A leucine on one helix of the target, a glutaredoxin from Erysipelothrix, lies at the centre of this site, where the heavy and light chains of an antibody Fv meet around it. No lab measurement stands behind what follows: every structure is a prediction, and every effect is called from the computed interface.

Target sequence: MTKIMMLTQDNCPKCMALKNYLELGLRNKYAEHIEVVKREDDPERFKSIALEHGIMATPVLIGGGEVLVDTNPSKVNAFFEKII

Starting Fv: VH: EVQLVESGGGLVQPGGSLRLSCAASEFTISSYDMSWVRQAPGKGLEWVSVILSAGNTYYADSVKGRFTISRDSSKNTLYLQMNSLRAEDTAVYYCARLLGHLGAEYWGQGTLVTVSS VL: DIQMTQPPSPLFASVGDRVTITCRASQSVYDQLAWYQQKPGKAPKLLIYKADTLQSGVPSRFSGSGSETEFTLTISSLQPDDFATYYCQQYLLLPWTFGQGTKVEIK

Backbone model:
């Protein structure tokens, strides 16, 4: 099963918007494919992944050799359709 | 044609309870995301609650803990249980079928709830 | 919460006018915005979703534009049936929120 990492953190309006879109807009279609890496829960793993991919802000979707930084709904749809 | 008919509104004292119903026709209610939206007299629209086809529920902060959205597939009916009612809950309550996440495409005609001493 | 702001009501116009109603979001909602029309005593009617997509059955004189924080509903030539109140609504972030409404009244 192809896995997508979602880097996220607290006090992040765009992170909440992405979460809401995945749940409500995409109706949890991809929930089984997503591993959430939250800065507050696993700071060392979060930092390692962020450094590896040059991540400067959250949220971010990473998978299939792709990194999506601009997580607007249209690009999120395209990202999952390409990789899954 | 798709129709939504709300009922159960009325006059109730603060602290009281009401259950609103929304009878759906021409579609299976559990196959769609369904929402309650309210409008205080002379005021704008306020989202209240949504139940997704999968059963997940979400609420506006102003009603969280007091209102419960639910449905009964055998009666093809959406419900809003309203407890601990306050004067600011006075509104026309609309049920709506959502166009996925893109907005509310079908609306009922609303039922008036008045919370007053 | 994302606040949606519409200009003060009413907006006075005559039949035939080009009417423009604006809506401003307190933070980006991308294109996740709908417009509704509501007449007195009636339920709202969906006009536009995804900022610029016309709902089936809505007259082509209605159009939407904008993205991020600034949105516009345009009625290219106002008809008598168009005197109503118009609401914008974002559906990106819970709680979903509406603007206060802009009432279009006869001049």

Residues are numbered sequentially along each chain, not by an antibody scheme. Antibody residues are marked heavy-chain or light-chain, and the residues they contact belong to the target.

The central leucine is target L24. In the starting design it is surrounded by heavy-chain L52, Y58 and H101 and light-chain L94 and W96. On one side, R27 in a target loop forms a salt bridge with heavy-chain D33 and a hydrogen bond with heavy-chain S53. On the other, light-chain CDR-L3 lies along target M16, A17 and N20, while CDR-L1 reaches N72 and P73. This design is the first running best, and each step is made from the running best and compared with it.

The first step is heavy-chain H101Y, in CDR-H3, where the histidine rests against target Y21, L24 and G25. Predicted affinity falls, and the change is dropped. The tyrosine still meets Y21 and G25 but no longer packs against L24. Its larger ring may be unable to settle as the histidine does, leaving the central leucine less well covered.

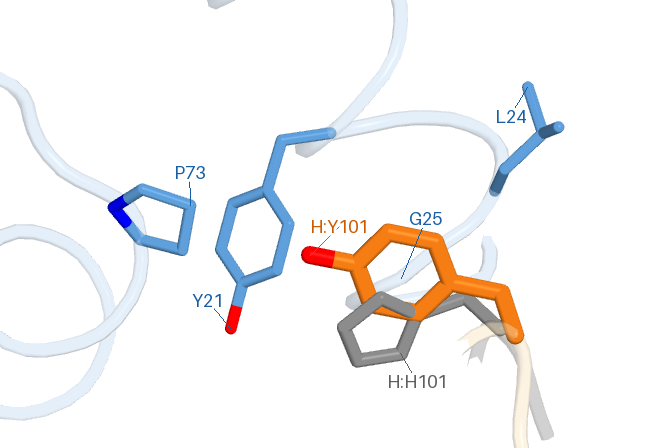
Heavy-chain H101Y near target Y21, L24, G25 and P73, with the old side chain in gray, the new one in orange and target residues in blue. These views use one predicted model apiece and draw its polar contacts as dashes; the discussion ignores those that don't recur across predictions.

Next, heavy-chain Y58K + light-chain L94E alters two neighbours of L24. The tyrosine also hydrogen-bonds to target E23, while the leucine lies against N20 and bonds to it through the backbone. This variant scores far below the running best and is set aside. Its placement on the target is too uncertain for new contacts to be read. Lysine might in principle pair with E23, but both changes bring a charge to the edge of a hydrophobic patch, where shedding water is probably costly. Either or both could be responsible.

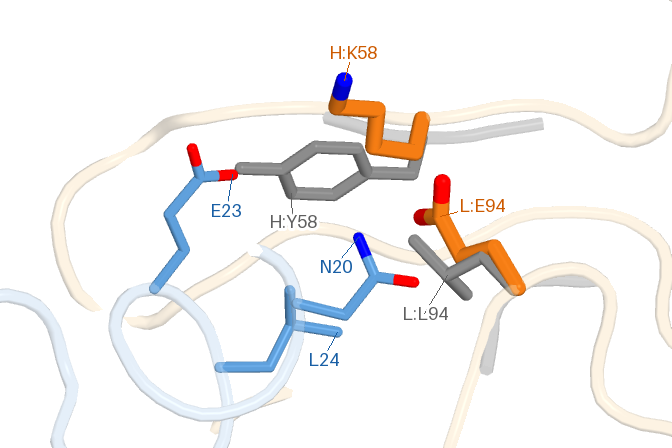
Light-chain L94E + heavy-chain Y58K, laid onto the starting design's pose, beside target N20, E23 and L24.

Light-chain L92Q replaces a CDR-L3 leucine that sits against target A17. The change is expected to reduce affinity sharply, so the leucine stays. No reliable binding geometry emerges. Alanine offers only a methyl group to pack on, and a glutamine amide placed there would likely give up hydrogen bonds to water without finding new ones.

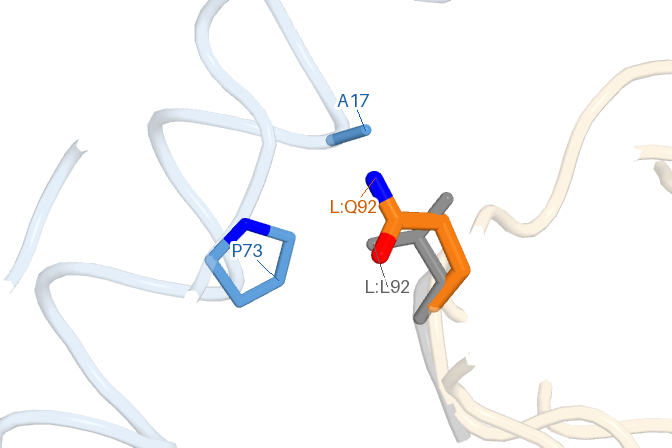
Light-chain L92Q with target A17 and P73.

In CDR-L1, light-chain Y30N changes the tyrosine that covers target N72 and P73. Predicted affinity drops steeply, and the starting design remains the running best. The model cannot place this variant with confidence. Aromatic rings stack well against proline, and the short, polar asparagine presumably lacks both the reach and the flat surface to do that job.

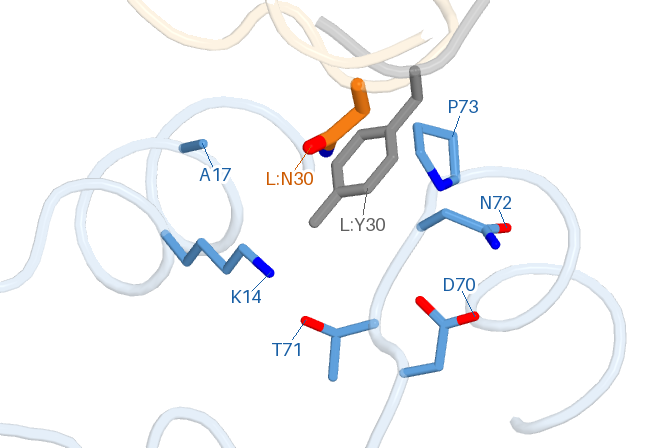
Light-chain Y30N beside target T71, N72 and P73, with K14, A17 and D70 also drawn.

The following step combines heavy-chain S31G+L52I with light-chain D31E+L92H. Heavy-chain S31 and light-chain D31 only graze the target, at R27 and S74 respectively, whereas heavy-chain L52 packs against L24 and light-chain L92 against A17. The combination scores far below the running best and is discarded. With no dependable complex to inspect, the loss cannot be assigned to one change. It is at least consistent with the L92Q result, since a more polar side chain again replaces the leucine facing A17.

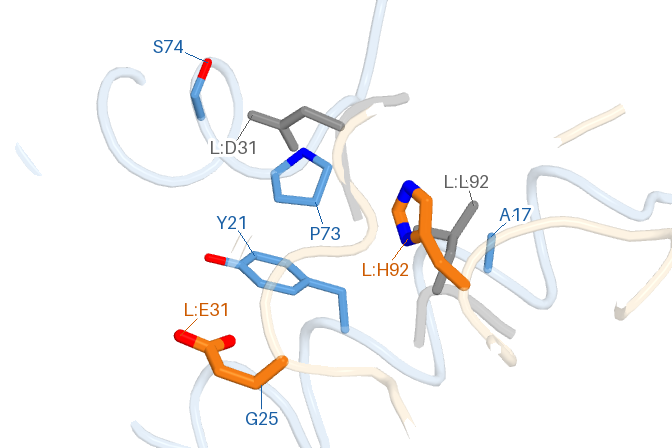
Light-chain L92H+D31E with target A17, Y21, G25, P73 and S74.

Heavy-chain S31D+D33E+L52N + light-chain Y30N spans the site. On the heavy chain, S31 brushes target R27, D33 holds the salt bridge to it and L52 leans on L24; light-chain Y30 covers N72 and P73. A large fall in predicted affinity follows, and none of these changes is kept. The orientation of the Fv is again unresolved. Y30N was very damaging alone and could account for the result, so this step says little about whether the salt bridge tolerates a longer acid or whether position 52 tolerates a polar residue.

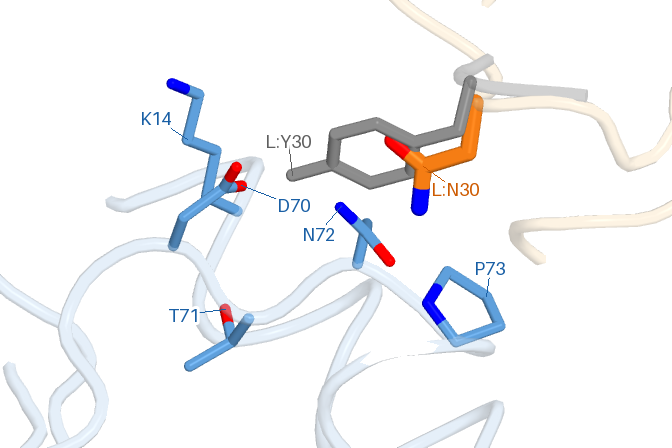
Light-chain Y30N, laid onto the starting design's pose, near target K14, D70, T71, N72 and P73.

Heavy-chain G100R adds a long side chain to CDR-H3 at a glycine that has no stable contact with the target. It is expected to enhance affinity, and the variant becomes the running best. R100 makes a backbone hydrogen bond to target R27, and heavy-chain L102 now packs against L24. Meanwhile heavy-chain S53 loses its bond to R27, and H101 loses its packing with Y21 and G25. Two arginines have no charge attraction to offer each other, so the benefit more plausibly comes from the loop: replacing a flexible glycine may favor a shape that presents the backbone to R27 and L102 to L24.

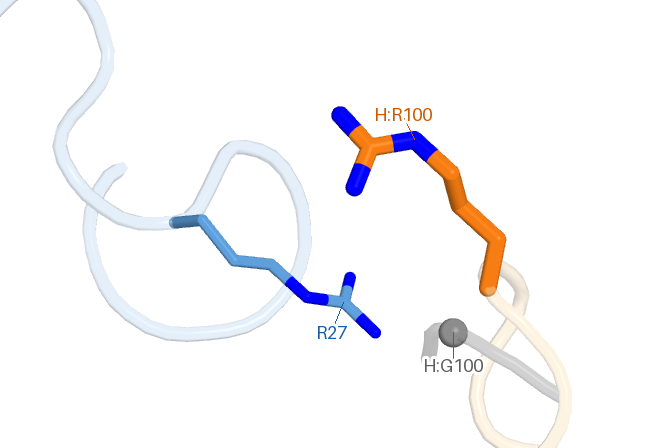
Heavy-chain G100R beside target R27.

With that change in place, light-chain Q32E puts a charge on a CDR-L1 residue that packs against target P73. The variant scores far below the running best, and glutamine is retained. The prediction gives no trustworthy contacts. Because glutamate and glutamine are nearly the same shape, charge is the likely cause: proline has nothing with which to compensate a partly buried carboxylate.

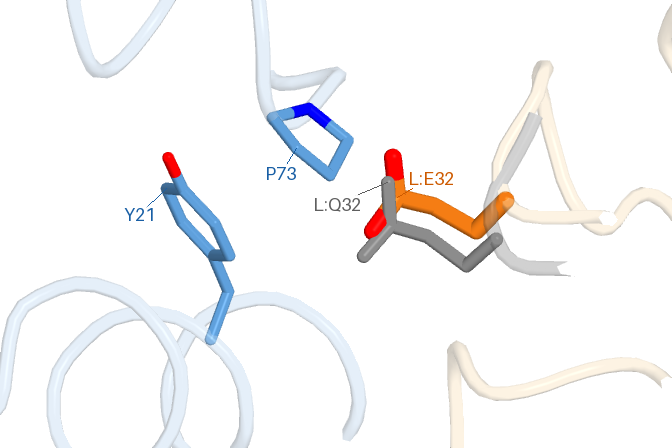
Light-chain Q32E with target Y21 and P73.

Light-chain L93I swaps one hydrophobic isomer for another at a position that, in the running best, lies against target M16. Predicted affinity rises, and the change is carried forward. The isoleucine packs against A17 instead, alongside light-chain L92. Branching closer to the backbone may suit the shallow surface over this small residue.

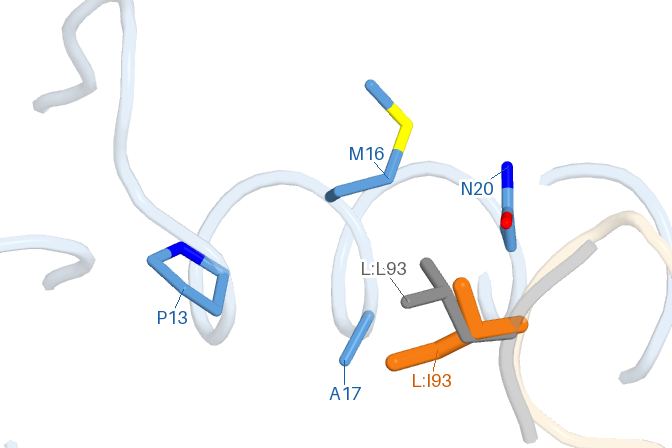
Light-chain L93I among target P13, M16, A17 and N20.

Then comes light-chain L33F+L94V. L33 makes no lasting contact with the target, while L94 packs against N20 and L24 and has the backbone hydrogen bond to N20. The pair scores above the running best and takes its place. V94 keeps the hydrogen bond and the L24 contact, though not the packing on N20. F33 stays off the target, but its neighbour, light-chain Q32, now reaches Y21. The phenylalanine may shift CDR-L1 from behind, or the compact valine may fit better; the step does not separate the two.

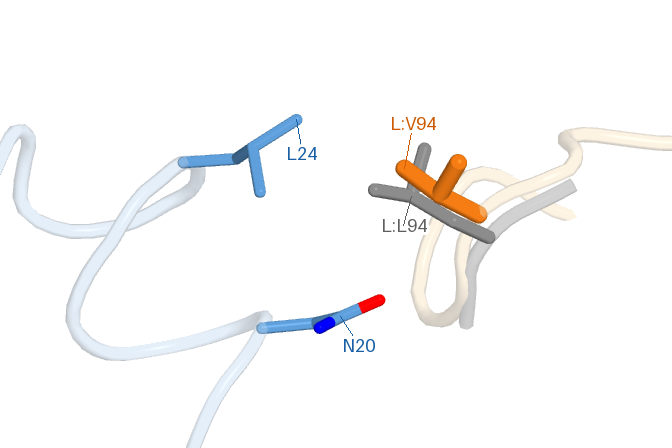
Light-chain L94V beside target N20 and L24.

Light-chain V29A trims a CDR-L1 residue that has no regular contact with the target. Predicted affinity is essentially unchanged, and the running best keeps its valine. The alanine makes no contact either, which suggests that the lost bulk is not needed to hold neighbouring Y30 in place.

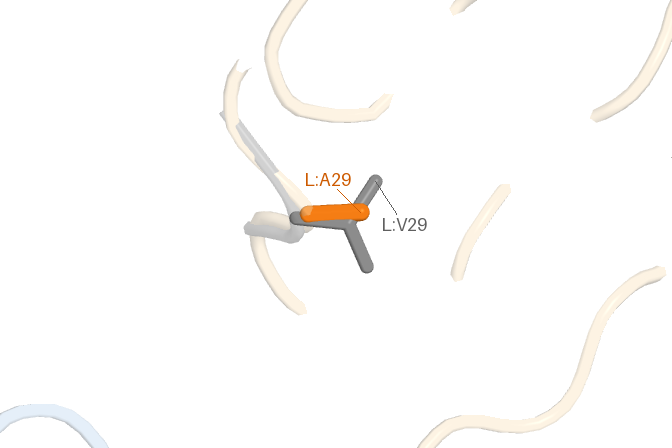
Light-chain V29A, with no target residue close enough to be drawn.

Heavy-chain R100W + light-chain D31L changes the arginine whose backbone bonds to target R27 and an aspartate that just skims P73. Together they are expected to reduce affinity, and neither is adopted. W100 preserves the backbone bond, showing that the bond does not require arginine. L31 has no steady contact, and light-chain Q32 loses its packing on Y21. Two large hydrophobic groups thus arrive without any new packing, which may be unfavorable, but the contacts do not reveal which change matters.

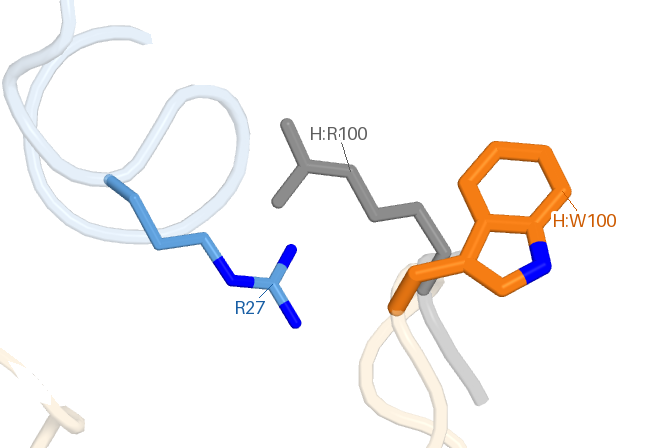
Heavy-chain R100W beside target R27.

Another step joins heavy-chain L99M+G103P with light-chain V29A+T53E. Of the old residues, only heavy-chain L99 touches the target at all, and then only lightly at R27. Predicted affinity rises, so all four changes enter the running best. M99 is just as marginal a contact, the others remain off the target, and light-chain Q32 loses Y21 here too, so that contact appears dispensable. The contacts do not explain the gain. Proline in place of glycine could stiffen CDR-H3, but only V29A has been tried alone, and it was neutral.

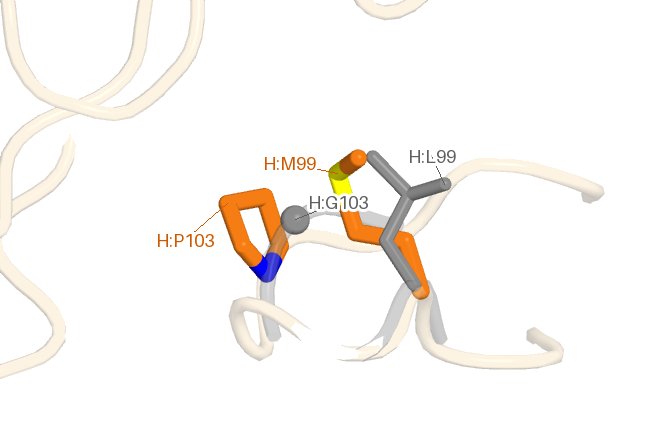
Heavy-chain L99M+G103P, with no target residue near enough to be drawn.

In heavy-chain V50Y + light-chain L92T, the valine is at the fringe of target L24 and the leucine is the one resting on A17. The variant scores far below the running best and is not kept. Y50 does pack against L24, and contacts appear between heavy-chain L102 and G25 and between light-chain I93 and M16. However, light-chain V94 loses L24, heavy-chain L102 loses its packing on R27, and T92 only grazes A17 and N20. The tyrosine may crowd an already occupied patch, and the threonine seems too short and polar to replace leucine. Either could drive the loss.

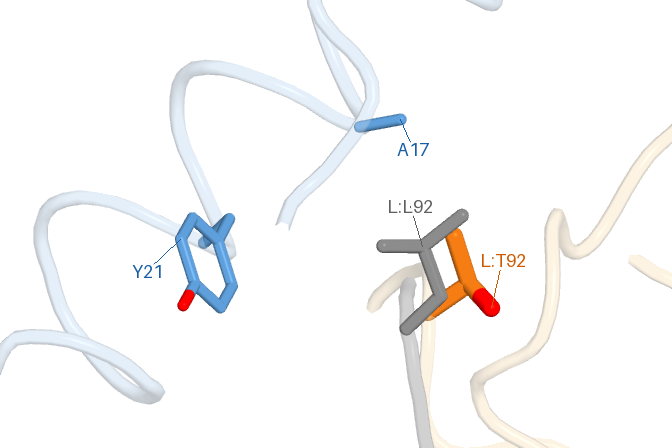
Light-chain L92T with target A17 and Y21.

Light-chain Y30R+Q32E changes both residues that pack against target P73, the tyrosine also touching N72. Predicted affinity falls heavily, and the running best stands. No credible bound arrangement is found. Q32E alone was already very costly, and an arginine nearby does not rescue it; what Y30R would do alone remains unknown.

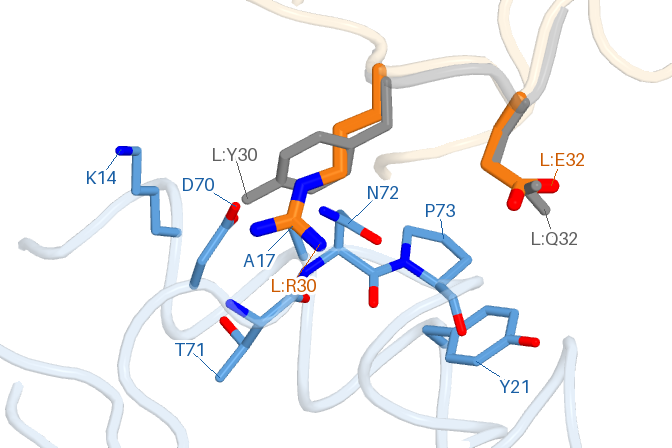
Light-chain Y30R+Q32E, laid onto the running best's pose, near target Y21, N72 and P73, with K14, A17, D70 and T71 also drawn.

The best design overall carries heavy-chain L99M+G100R+G103P and light-chain V29A+L33F+T53E+L93I+L94V. It scores far above the start, and its interface is predicted with confidence.

Final Fv: VH: EVQLVESGGGLVQPGGSLRLSCAASEFTISSYDMSWVRQAPGKGLEWVSVILSAGNTYYADSVKGRFTISRDSSKNTLYLQMNSLRAEDTAVYYCARLMRHLPAEYWGQGTLVTVSS VL: DIQMTQPPSPLFASVGDRVTITCRASQSAYDQFAWYQQKPGKAPKLLIYKADELQSGVPSRFSGSGSETEFTLTISSLQPDDFATYYCQQYLIVPWTFGQGTKVEIK

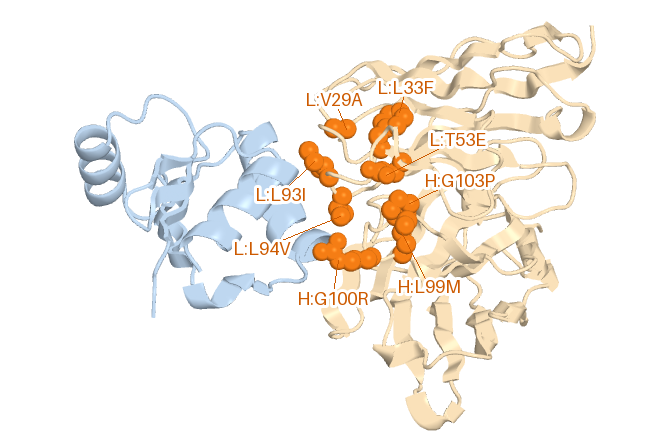
The whole final complex, with the target in pale blue, the Fv in pale orange and side chains that differ from the start as orange spheres.

For this target, the predictions favor a close hydrophobic collar around L24, built from heavy-chain L52, Y58 and L102 and light-chain V94 and W96. Polar anchors sit at its rim: heavy-chain Y58 bonds to E23, and light-chain V94 makes a backbone bond to N20, on which it also packs in the final model. Target R27 takes a salt bridge from heavy-chain D33, a backbone bond from R100 and packing from L102. Arginine is preferred to glycine at heavy-chain 100, probably for its effect on the loop.

Over A17, the predictions favor aliphatic side chains, leucine at light-chain 92 and isoleucine at 93. Over N72 and P73, they favor aromatic Y30 and neutral Q32 on the light chain. The clearest things to avoid are a polar replacement at light-chain 92, a small polar residue at light-chain 30 and a negative charge at light-chain 32. Extra bulk beside L24, as with tyrosine at heavy-chain 101 or possibly 50, also fares poorly, as does the paired introduction of charges at heavy-chain 58 and light-chain 94.